# Designing a minibinder against a DUF192 protein

The target is a bacterial protein containing a DUF192 domain, and the binder is a three-helix protein of 69 residues.

Target sequence: MAKLINERTNQVILEDLRIAETFFSRFRGLMGVKSIPENSGLMITPCNSVHCFFMKFPIDVIFLDKENRVVHIMDSVKPGSISPIVRKAKYVIEANAYILNEKLQIGDKLIFNN

Starting binder sequence: EEEYEEEFFEALEKLETAGKESMEEYMSKVFKLIYKAVEAKIKENPENAAEYEQALLKIVQEAREALKQ

Here is the predicted structure of the unmutated complex.
């Protein structure tokens, strides 16, 4: 649905960002999905912690505050892993492993462009 | 584990279409299956048991809050 852009670098980080806002979509996340396209991602909102139970592939997870700034990054989170509770986070973005960490850092502000 | 996975996703699909009365039943089944996955991780990583238990509690609390609406 939307492209994810890093304001600092003006680079497109993800080409196809879907949004999970309903209880069911937020709860389901990417569980059971065998793979996603390399430049696709899922925003889960509201959210301040993740679990990877029933996940089929490793993911990168970034946590963002209400001003769209990256406040926490988890690289290559393996299936069955969990995150801490990130109190500052209002939402998360999940993508394939090794995609997000290379293109952003703590403090970066993200832009969502249709 | 794959057997639990199929049962989990069947319950999750039914939860998507559930009416009010059956929603709690399917959610309970989903939670039982997540609990089993958490137990397995605790057995593999007993030093991290508290973290896995906290994650489970968080999942349950978030789901219960969402169902109140």
């Amino acid at each position: 649905m939307a492209k994810l852009i890093n304001e600092r670098t003006n680079q497109v980080i993800l080409e196809d960002l879907r949004i999970a806002e309903t209880f069911f979509s937020r709860f389901r996340g990417l569980m059971g999905v065998k793979s996603i396209p390399e430049n696709s991602g899922l925003m889960i909102t509201p959210c301040n912690s993740v679990h990877c139970f029933f996940m089929k592939f490793p993911i990168d997870v970034i946590f963002l505050d209400k001003e769209n700034r990256v406040v926490h990054i988890m690289d290559s989170v393996k299936p069955g892993s969990i995150s801490p509770i990130v109190r500052k986070a209002k939402y998360v973005i999940e993508a394939n492993a090794y995609i997000l960490n290379e293109k952003l850092q703590i403090g970066d502000k993200l832009i969502f462009n249709n | 584990e794959e057997e639990y996975e199929e049962e989990f996703f069947e319950a999750l699909e039914k939860l998507e279409t559930a009416g009010k009365e059956s929603m709690e039943e399917y959610m309970s089944k989903v939670f039982k299956l997540i609990y089993k996955a958490v137990e397995a991780k605790i057995k593999e990583n007993p030093e991290n048991a508290a973290e896995y238990e906290q994650a489970l509690l968080k999942i349950v609390q978030e789901a219960r809050e969402a169902l109140k609406q």

The site combines a helical stretch of the target, from Phe23 to Arg28, with neighbouring loops. All structures and binding effects described here are computed predictions, not measurements.

The starting binder has no confidently predicted pose. Each step makes one or more substitutions in the best design so far and is compared with that design.

## Step 1: Leu15Phe/Ala66Tyr

Problem: What happens when Leu15Phe/Ala66Tyr puts aromatic rings into the binder's first and third helices?

Solution: The pair is predicted to improve binding and is carried forward. A confident pose appears, with both new rings against target Phe23 and Phe24. Aromatic side chains plausibly cover this nonpolar patch well, though neither substitution can be credited alone.

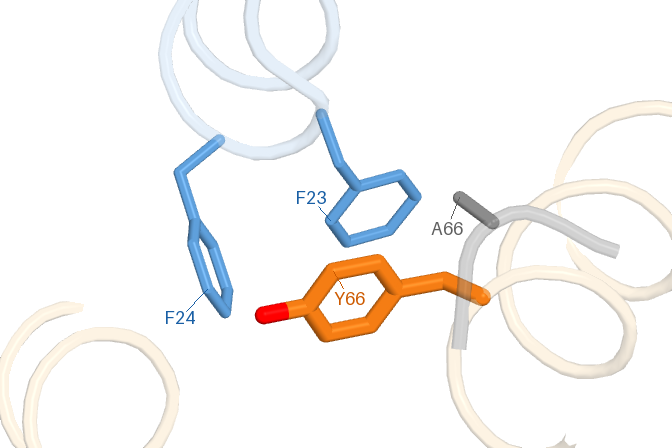
Ala66Tyr beside target Phe23 and Phe24, with the old side chain gray, the new one orange and target residues blue. Throughout, dashed lines are the polar contacts of just the one model drawn; the discussion ignores those that don't recur across predictions.

## Step 2: Ala37Val

Problem: How does Ala37Val, in the second helix, affect the design?

Solution: Predicted binding improves, and Val37 stays. Alanine reaches only target Phe54, whereas valine also meets Phe53, probably filling more of the space beside the two rings. The gain comes despite binder Glu5 losing contact with Phe54.

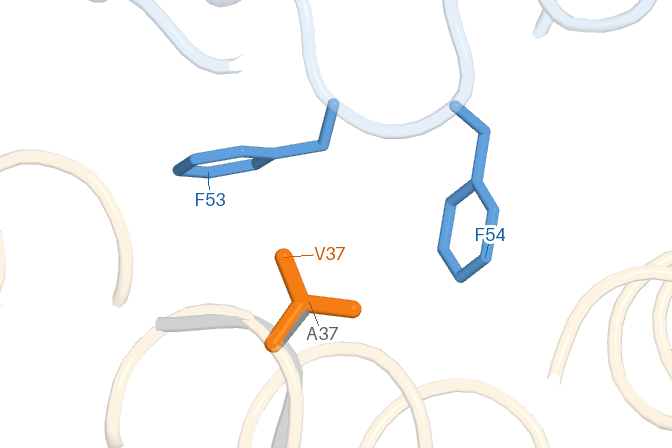
Ala37Val with target Phe53 and Phe54.

## Step 3: Phe8Trp

Problem: What does a larger ring, Phe8Trp, do in the first helix?

Solution: It is predicted to impair binding severely and is discarded. Binder Phe8 rests against target Met31 and Phe54, but with tryptophan no reliable pose is found. The double ring may be too bulky for that space.

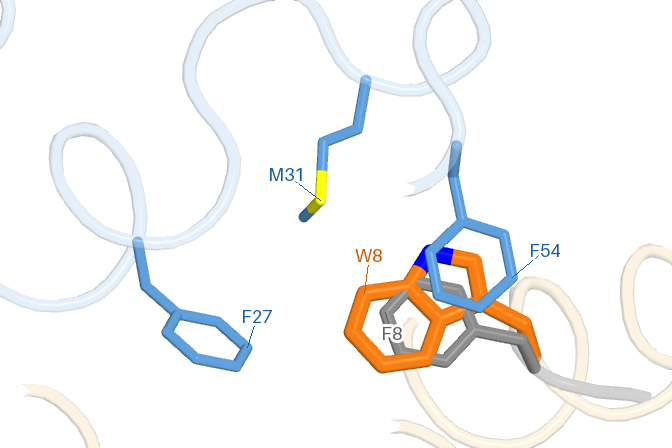
Phe8Trp with target Phe27, Met31 and Phe54.

## Step 4: Phe8Trp/Ile34Val

Problem: What follows when Phe8Trp/Ile34Val pairs that ring with a smaller residue in the second helix?

Solution: Modelled binding is again far weaker, so neither is kept. Binder Ile34 only grazes target Phe27, Phe53 and Phe54, and shortening it does not restore a confident pose. Trp8 alone is enough to account for the loss.

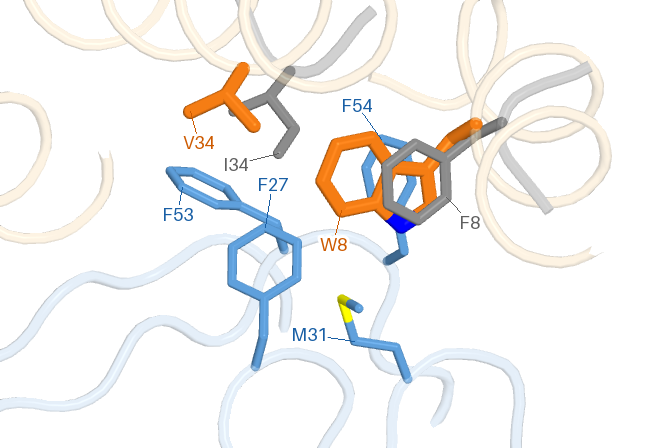
Phe8Trp/Ile34Val with target Phe27, Met31, Phe53 and Phe54.

## Step 5: Phe8His/Leu33Val/Ala63Met

Problem: How does Phe8His/Leu33Val/Ala63Met, with one substitution in each helix, fare?

Solution: The trio is predicted to impair binding greatly and is dropped. The pose becomes uncertain after replacing Phe8, which lies against target Met31 and Phe54, Leu33, which brushes Phe54, and Ala63, which meets Phe23. This step cannot separate their effects.

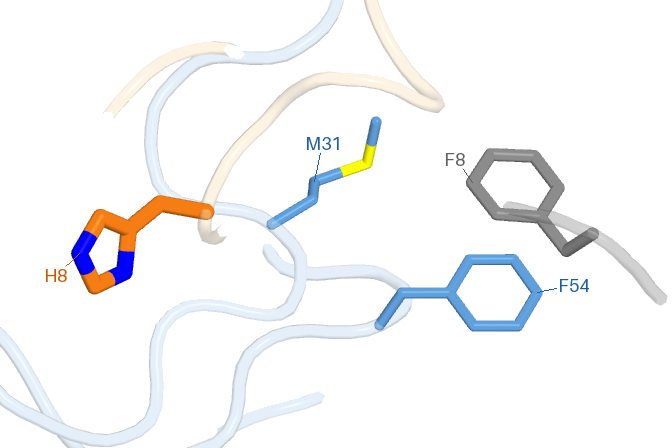
Phe8His with target Met31 and Phe54, the two designs superimposed.

## Step 6: Ala63Asn

Problem: What is the effect of Ala63Asn in the third helix?

Solution: Predicted binding falls sharply, so alanine remains. Its methyl group sits against target Phe23, while the asparagine variant has no dependable pose. A polar amide probably suits these aromatic surroundings poorly, and asparagine also tends to destabilize helices.

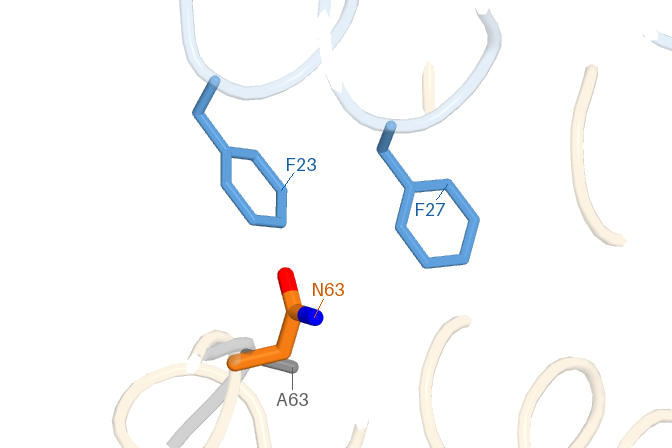
Ala63Asn with target Phe23 and Phe27.

## Step 7: Glu1Asp

Problem: What does Glu1Asp do at the binder's N-terminus?

Solution: This substitution is predicted to improve binding and is adopted. Glu1 touches target Phe54 and hydrogen-bonds to its backbone, whereas Asp1 makes no lasting contact. Elsewhere, binder Gln54 gains contact with target Ile85. A small shift in pose may be involved, but the contacts do not clearly explain the gain.

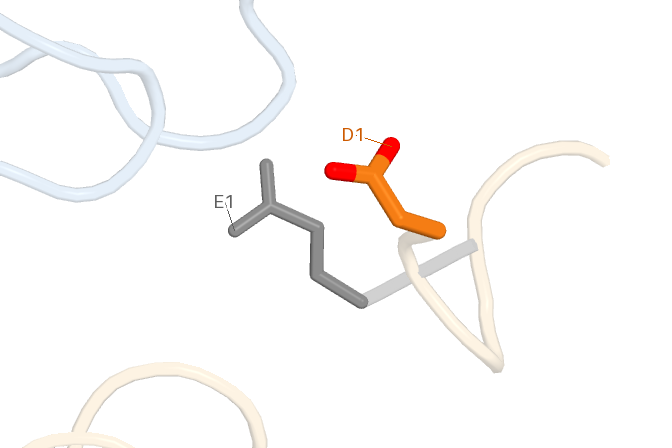
Glu1Asp with the two designs superimposed and no target residue near enough to draw.

## Step 8: Leu12Ile/Glu16Ser

Problem: How does the design respond to Leu12Ile/Glu16Ser in the first helix?

Solution: A large loss of binding is predicted, and both are rejected. Binder Leu12 lies against target Phe27 and Arg28, while Glu16 touches Phe24 and forms a salt bridge with Arg28. The variant has no confident pose. Serine cannot supply the charge, and isoleucine branches closer to the backbone, so either could be responsible.

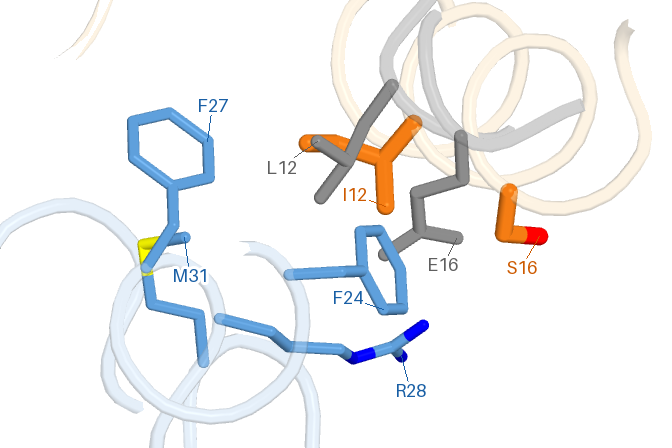
Leu12Ile/Glu16Ser with target Phe24, Phe27, Arg28 and Met31.

## Step 9: Leu12Ile/Glu16Asp

Problem: What happens with Leu12Ile/Glu16Asp, which retains the negative charge?

Solution: This pair is also predicted to impair binding severely and is set aside. Again the pose is uncertain. Aspartate may be too short to reach target Arg28, or Ile12, shared with the previous step, may fit badly against Phe27.

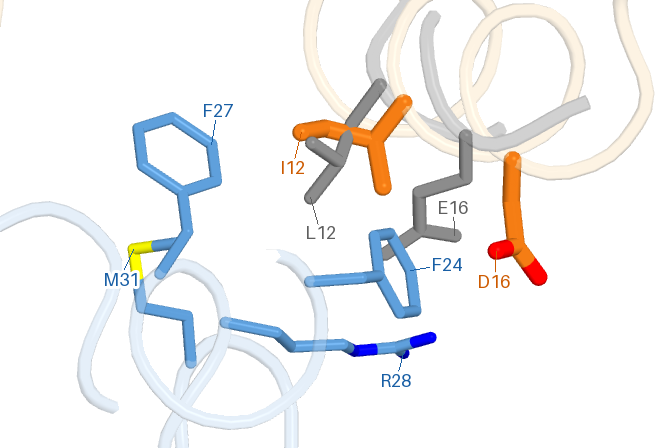
Leu12Ile/Glu16Asp with target Phe24, Phe27, Arg28 and Met31.

## Step 10: Glu2Gln/Glu16Tyr

Problem: What comes of Glu2Gln/Glu16Tyr, which neutralizes two acids in the first helix?

Solution: Computed binding is much weaker, and neither is retained. No reliable pose survives. Binder Glu2 has no steady target contact, so the likelier cause is the bulky, uncharged Tyr16, which cannot form the salt bridge with target Arg28.

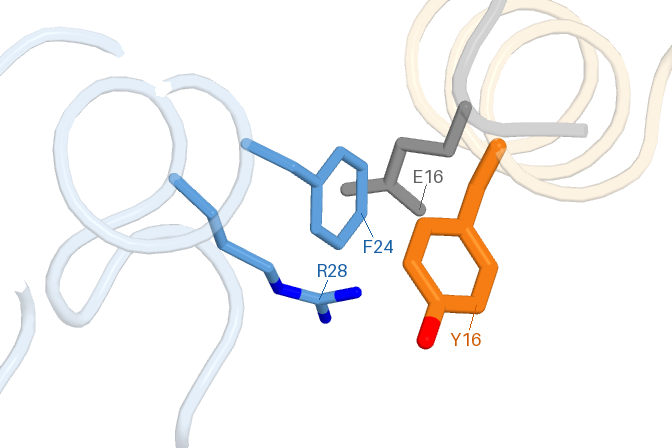
Glu16Tyr with target Phe24 and Arg28.

## Step 11: Glu5Tyr/Phe15Met/Lys58Phe

Problem: How does Glu5Tyr/Phe15Met/Lys58Phe compare with the best design so far?

Solution: It is predicted to impair binding and is not kept. Tyr5 gives up a salt bridge with target Lys56, though it still touches that residue, adds Phe54 and hydrogen-bonds to the Met55 backbone. Met15 keeps Phe24 but trades Phe23 for Phe27. Phe58 loses lysine's hydrogen bonds to target Asn48 and Ser49 and its contact with Ile85.

Elsewhere, binder Met27 gains target Phe23, and binder Tyr52 loses its hydrogen bond to the target's Gly80 backbone. The lost polar contacts may outweigh the gains, but no substitution is isolated.

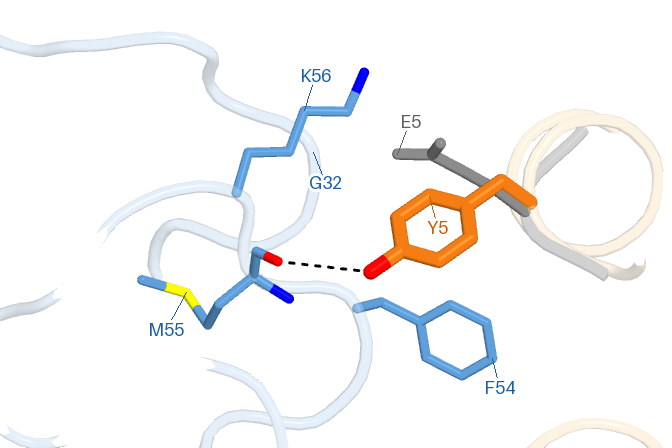
Glu5Tyr with target Gly32, Phe54, Met55 and Lys56.

## Step 12: Glu5His/Ala63Gly

Problem: What does Glu5His/Ala63Gly do?

Solution: Predicted binding is about the same, and the best design so far stands. His5 touches target Lys56 without the salt bridge, Gly63 only skims Phe23, and binder Lys58 loses contact with target Ile85. These interactions appear dispensable, unless opposing effects cancel.

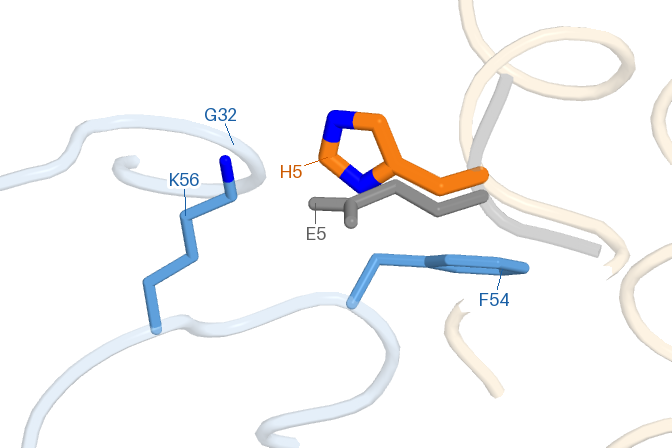
Glu5His with target Gly32, Phe54 and Lys56.

## Step 13: Phe8His

Problem: What is the effect of Phe8His by itself?

Solution: It is predicted to impair binding greatly, so Phe8 stays. The confident pose disappears, probably because the smaller, more polar ring is a poor partner for target Met31 and Phe54. This substitution alone could explain step 5.

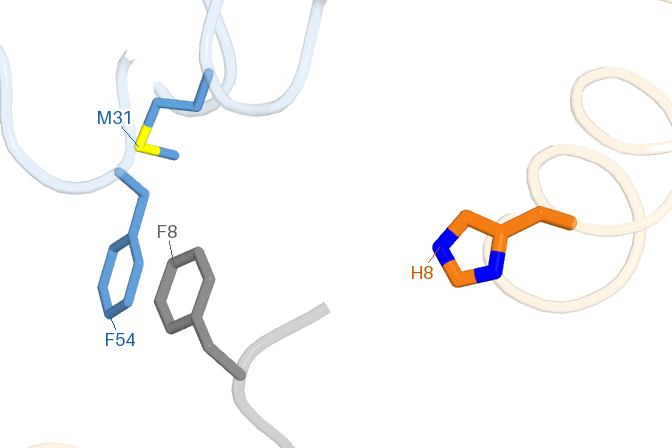
Phe8His with target Met31 and Phe54, the two designs superimposed.

## Step 14: Glu16Gln

Problem: How does Glu16Gln, which keeps the length but removes the charge, fare?

Solution: Binding is predicted to weaken, and glutamate is retained. Gln16 still touches target Phe24, but the salt bridge with Arg28 is gone, and a new contact between binder Phe9 and Arg28 does not compensate. With shape nearly unchanged, the charge itself appears to matter.

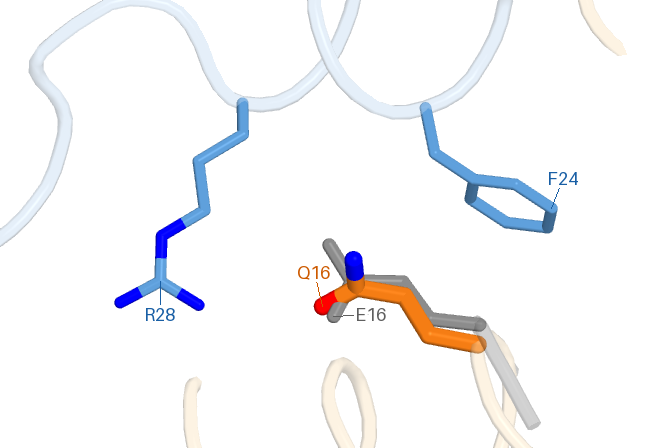
Glu16Gln with target Phe24 and Arg28.

## Step 15: Glu16Arg

Problem: What happens when Glu16Arg reverses that charge?

Solution: The reversal is predicted to impair binding and is discarded. Arg16 keeps the contact with target Phe24 but cannot form a salt bridge with Arg28 and may repel it. Along the helix, binder Leu12 trades Arg28 for Phe24, Phe9 picks up Arg28, and Glu5 moves from target Lys56 to Phe54.

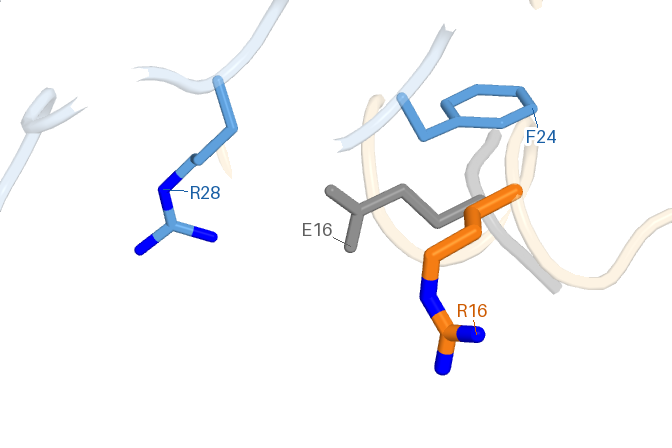
Glu16Arg with target Phe24 and Arg28.

## Step 16: Glu5His/Glu51Gly/Ala63Met

Problem: What results from Glu5His/Glu51Gly/Ala63Met?

Solution: Together they are predicted to improve binding, and all are carried forward. His5 leaves target Lys56 for Phe54, and Gly51, like the glutamate before it, only brushes Ile82. Position 63 switches from target Phe23 to Phe27, which binder Phe31 and Ile59 no longer touch. Methionine's long nonpolar chain may suit that ring, but the credit belongs to the combination.

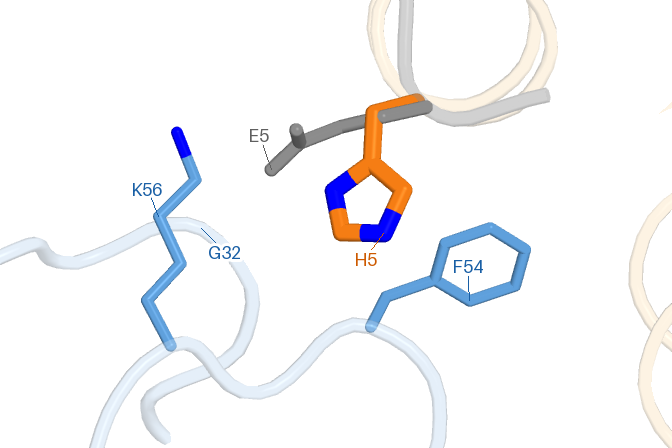
Glu5His with target Gly32, Phe54 and Lys56.

## Step 17: Phe8His

Problem: How does Phe8His behave in this updated design?

Solution: Once more, a severe loss of binding is predicted, and it is rejected. Without the phenyl ring against target Met31 and Phe54, no confident pose forms, so the recent substitutions do not relax this preference.

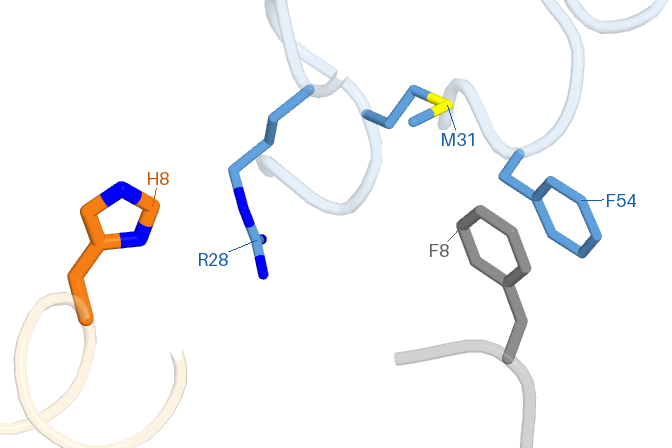
Phe8His with target Arg28, Met31 and Phe54, the two designs superimposed.

## Step 18: Val38Phe

Problem: What does Val38Phe do in the second helix?

Solution: It is predicted to impair binding drastically, so valine remains. Binder Val38 already sits against target Phe53, and the variant cannot be placed reliably. The ring probably needs more room than is available.

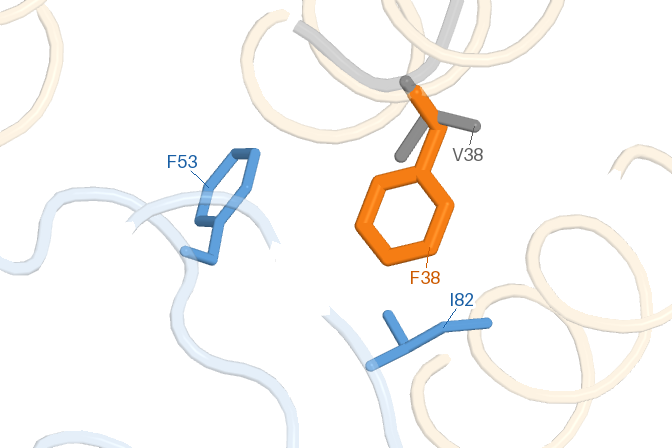
Val38Phe with target Phe53 and Ile82.

## Step 19: Glu2Met

Problem: What is the effect of Glu2Met at the start of the first helix?

Solution: Predicted binding is essentially unchanged, and the substitution is not adopted. Neither side chain makes steady contact with the target, which probably explains why the change in chemistry matters little.

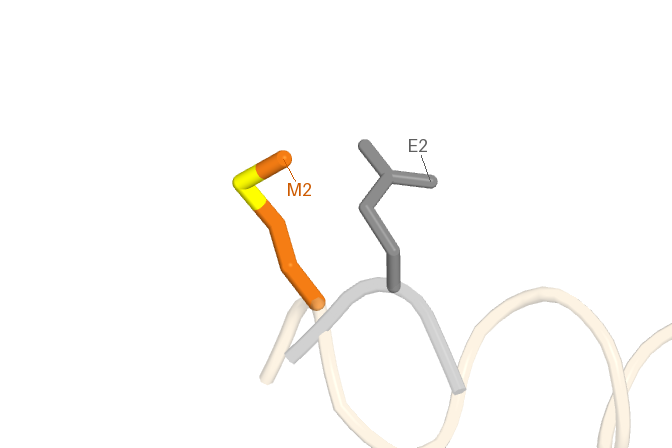
Glu2Met, with no target residue near enough to draw.

## The best design overall

The design from step 16 carries Glu1Asp/Glu5His/Leu15Phe/Ala37Val/Glu51Gly/Ala63Met/Ala66Tyr. It has a confidently modelled interface and is predicted to bind far better than the starting design.

Final binder sequence: DEEYHEEFFEALEKFETAGKESMEEYMSKVFKLIYKVVEAKIKENPENAAGYEQALLKIVQEMREYLKQ

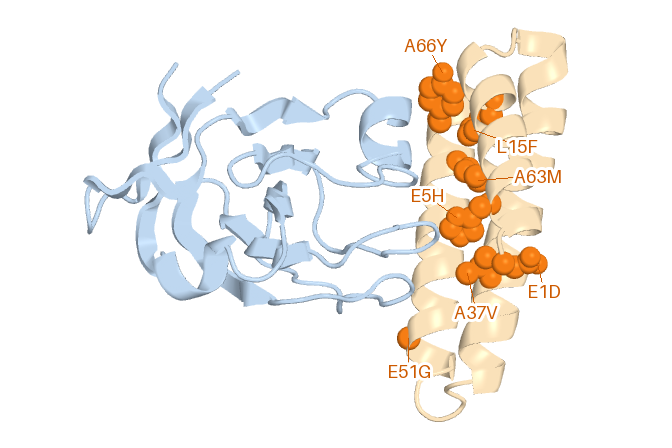
The final complex, with the target pale blue, the binder pale orange and side chains that differ from the start as orange spheres.

## What this target wants from a binder

The predictions favor nonpolar side chains fitted to the target's phenylalanines. Binder Phe15 and Tyr66 cover target Phe23 and Phe24, while Leu12, Val30, Ile34 and Met63 meet Phe27. Binder Phe8 and Phe9 lie against target Met31 and Phe54, Val37 meets Phe53 and Phe54, and Val38 meets Phe53. Size matters: position 8 favors phenylalanine over tryptophan or histidine, while 37 and 38 suit compact valines.

Among polar contacts, the best supported is a glutamate at binder position 16 paired with target Arg28. The model also pairs binder Glu62 with target Arg26 and hydrogen-bonds Lys58 to Asn48 and Ser49 and Tyr52 to the Gly80 backbone, although none of these is tested alone.

The predictions argue against replacing Phe8, removing or reversing the charge at 16, putting phenylalanine at 38 or placing asparagine at 63. Position 2 appears tolerant, and the salt bridge to target Lys56 does not seem to be needed.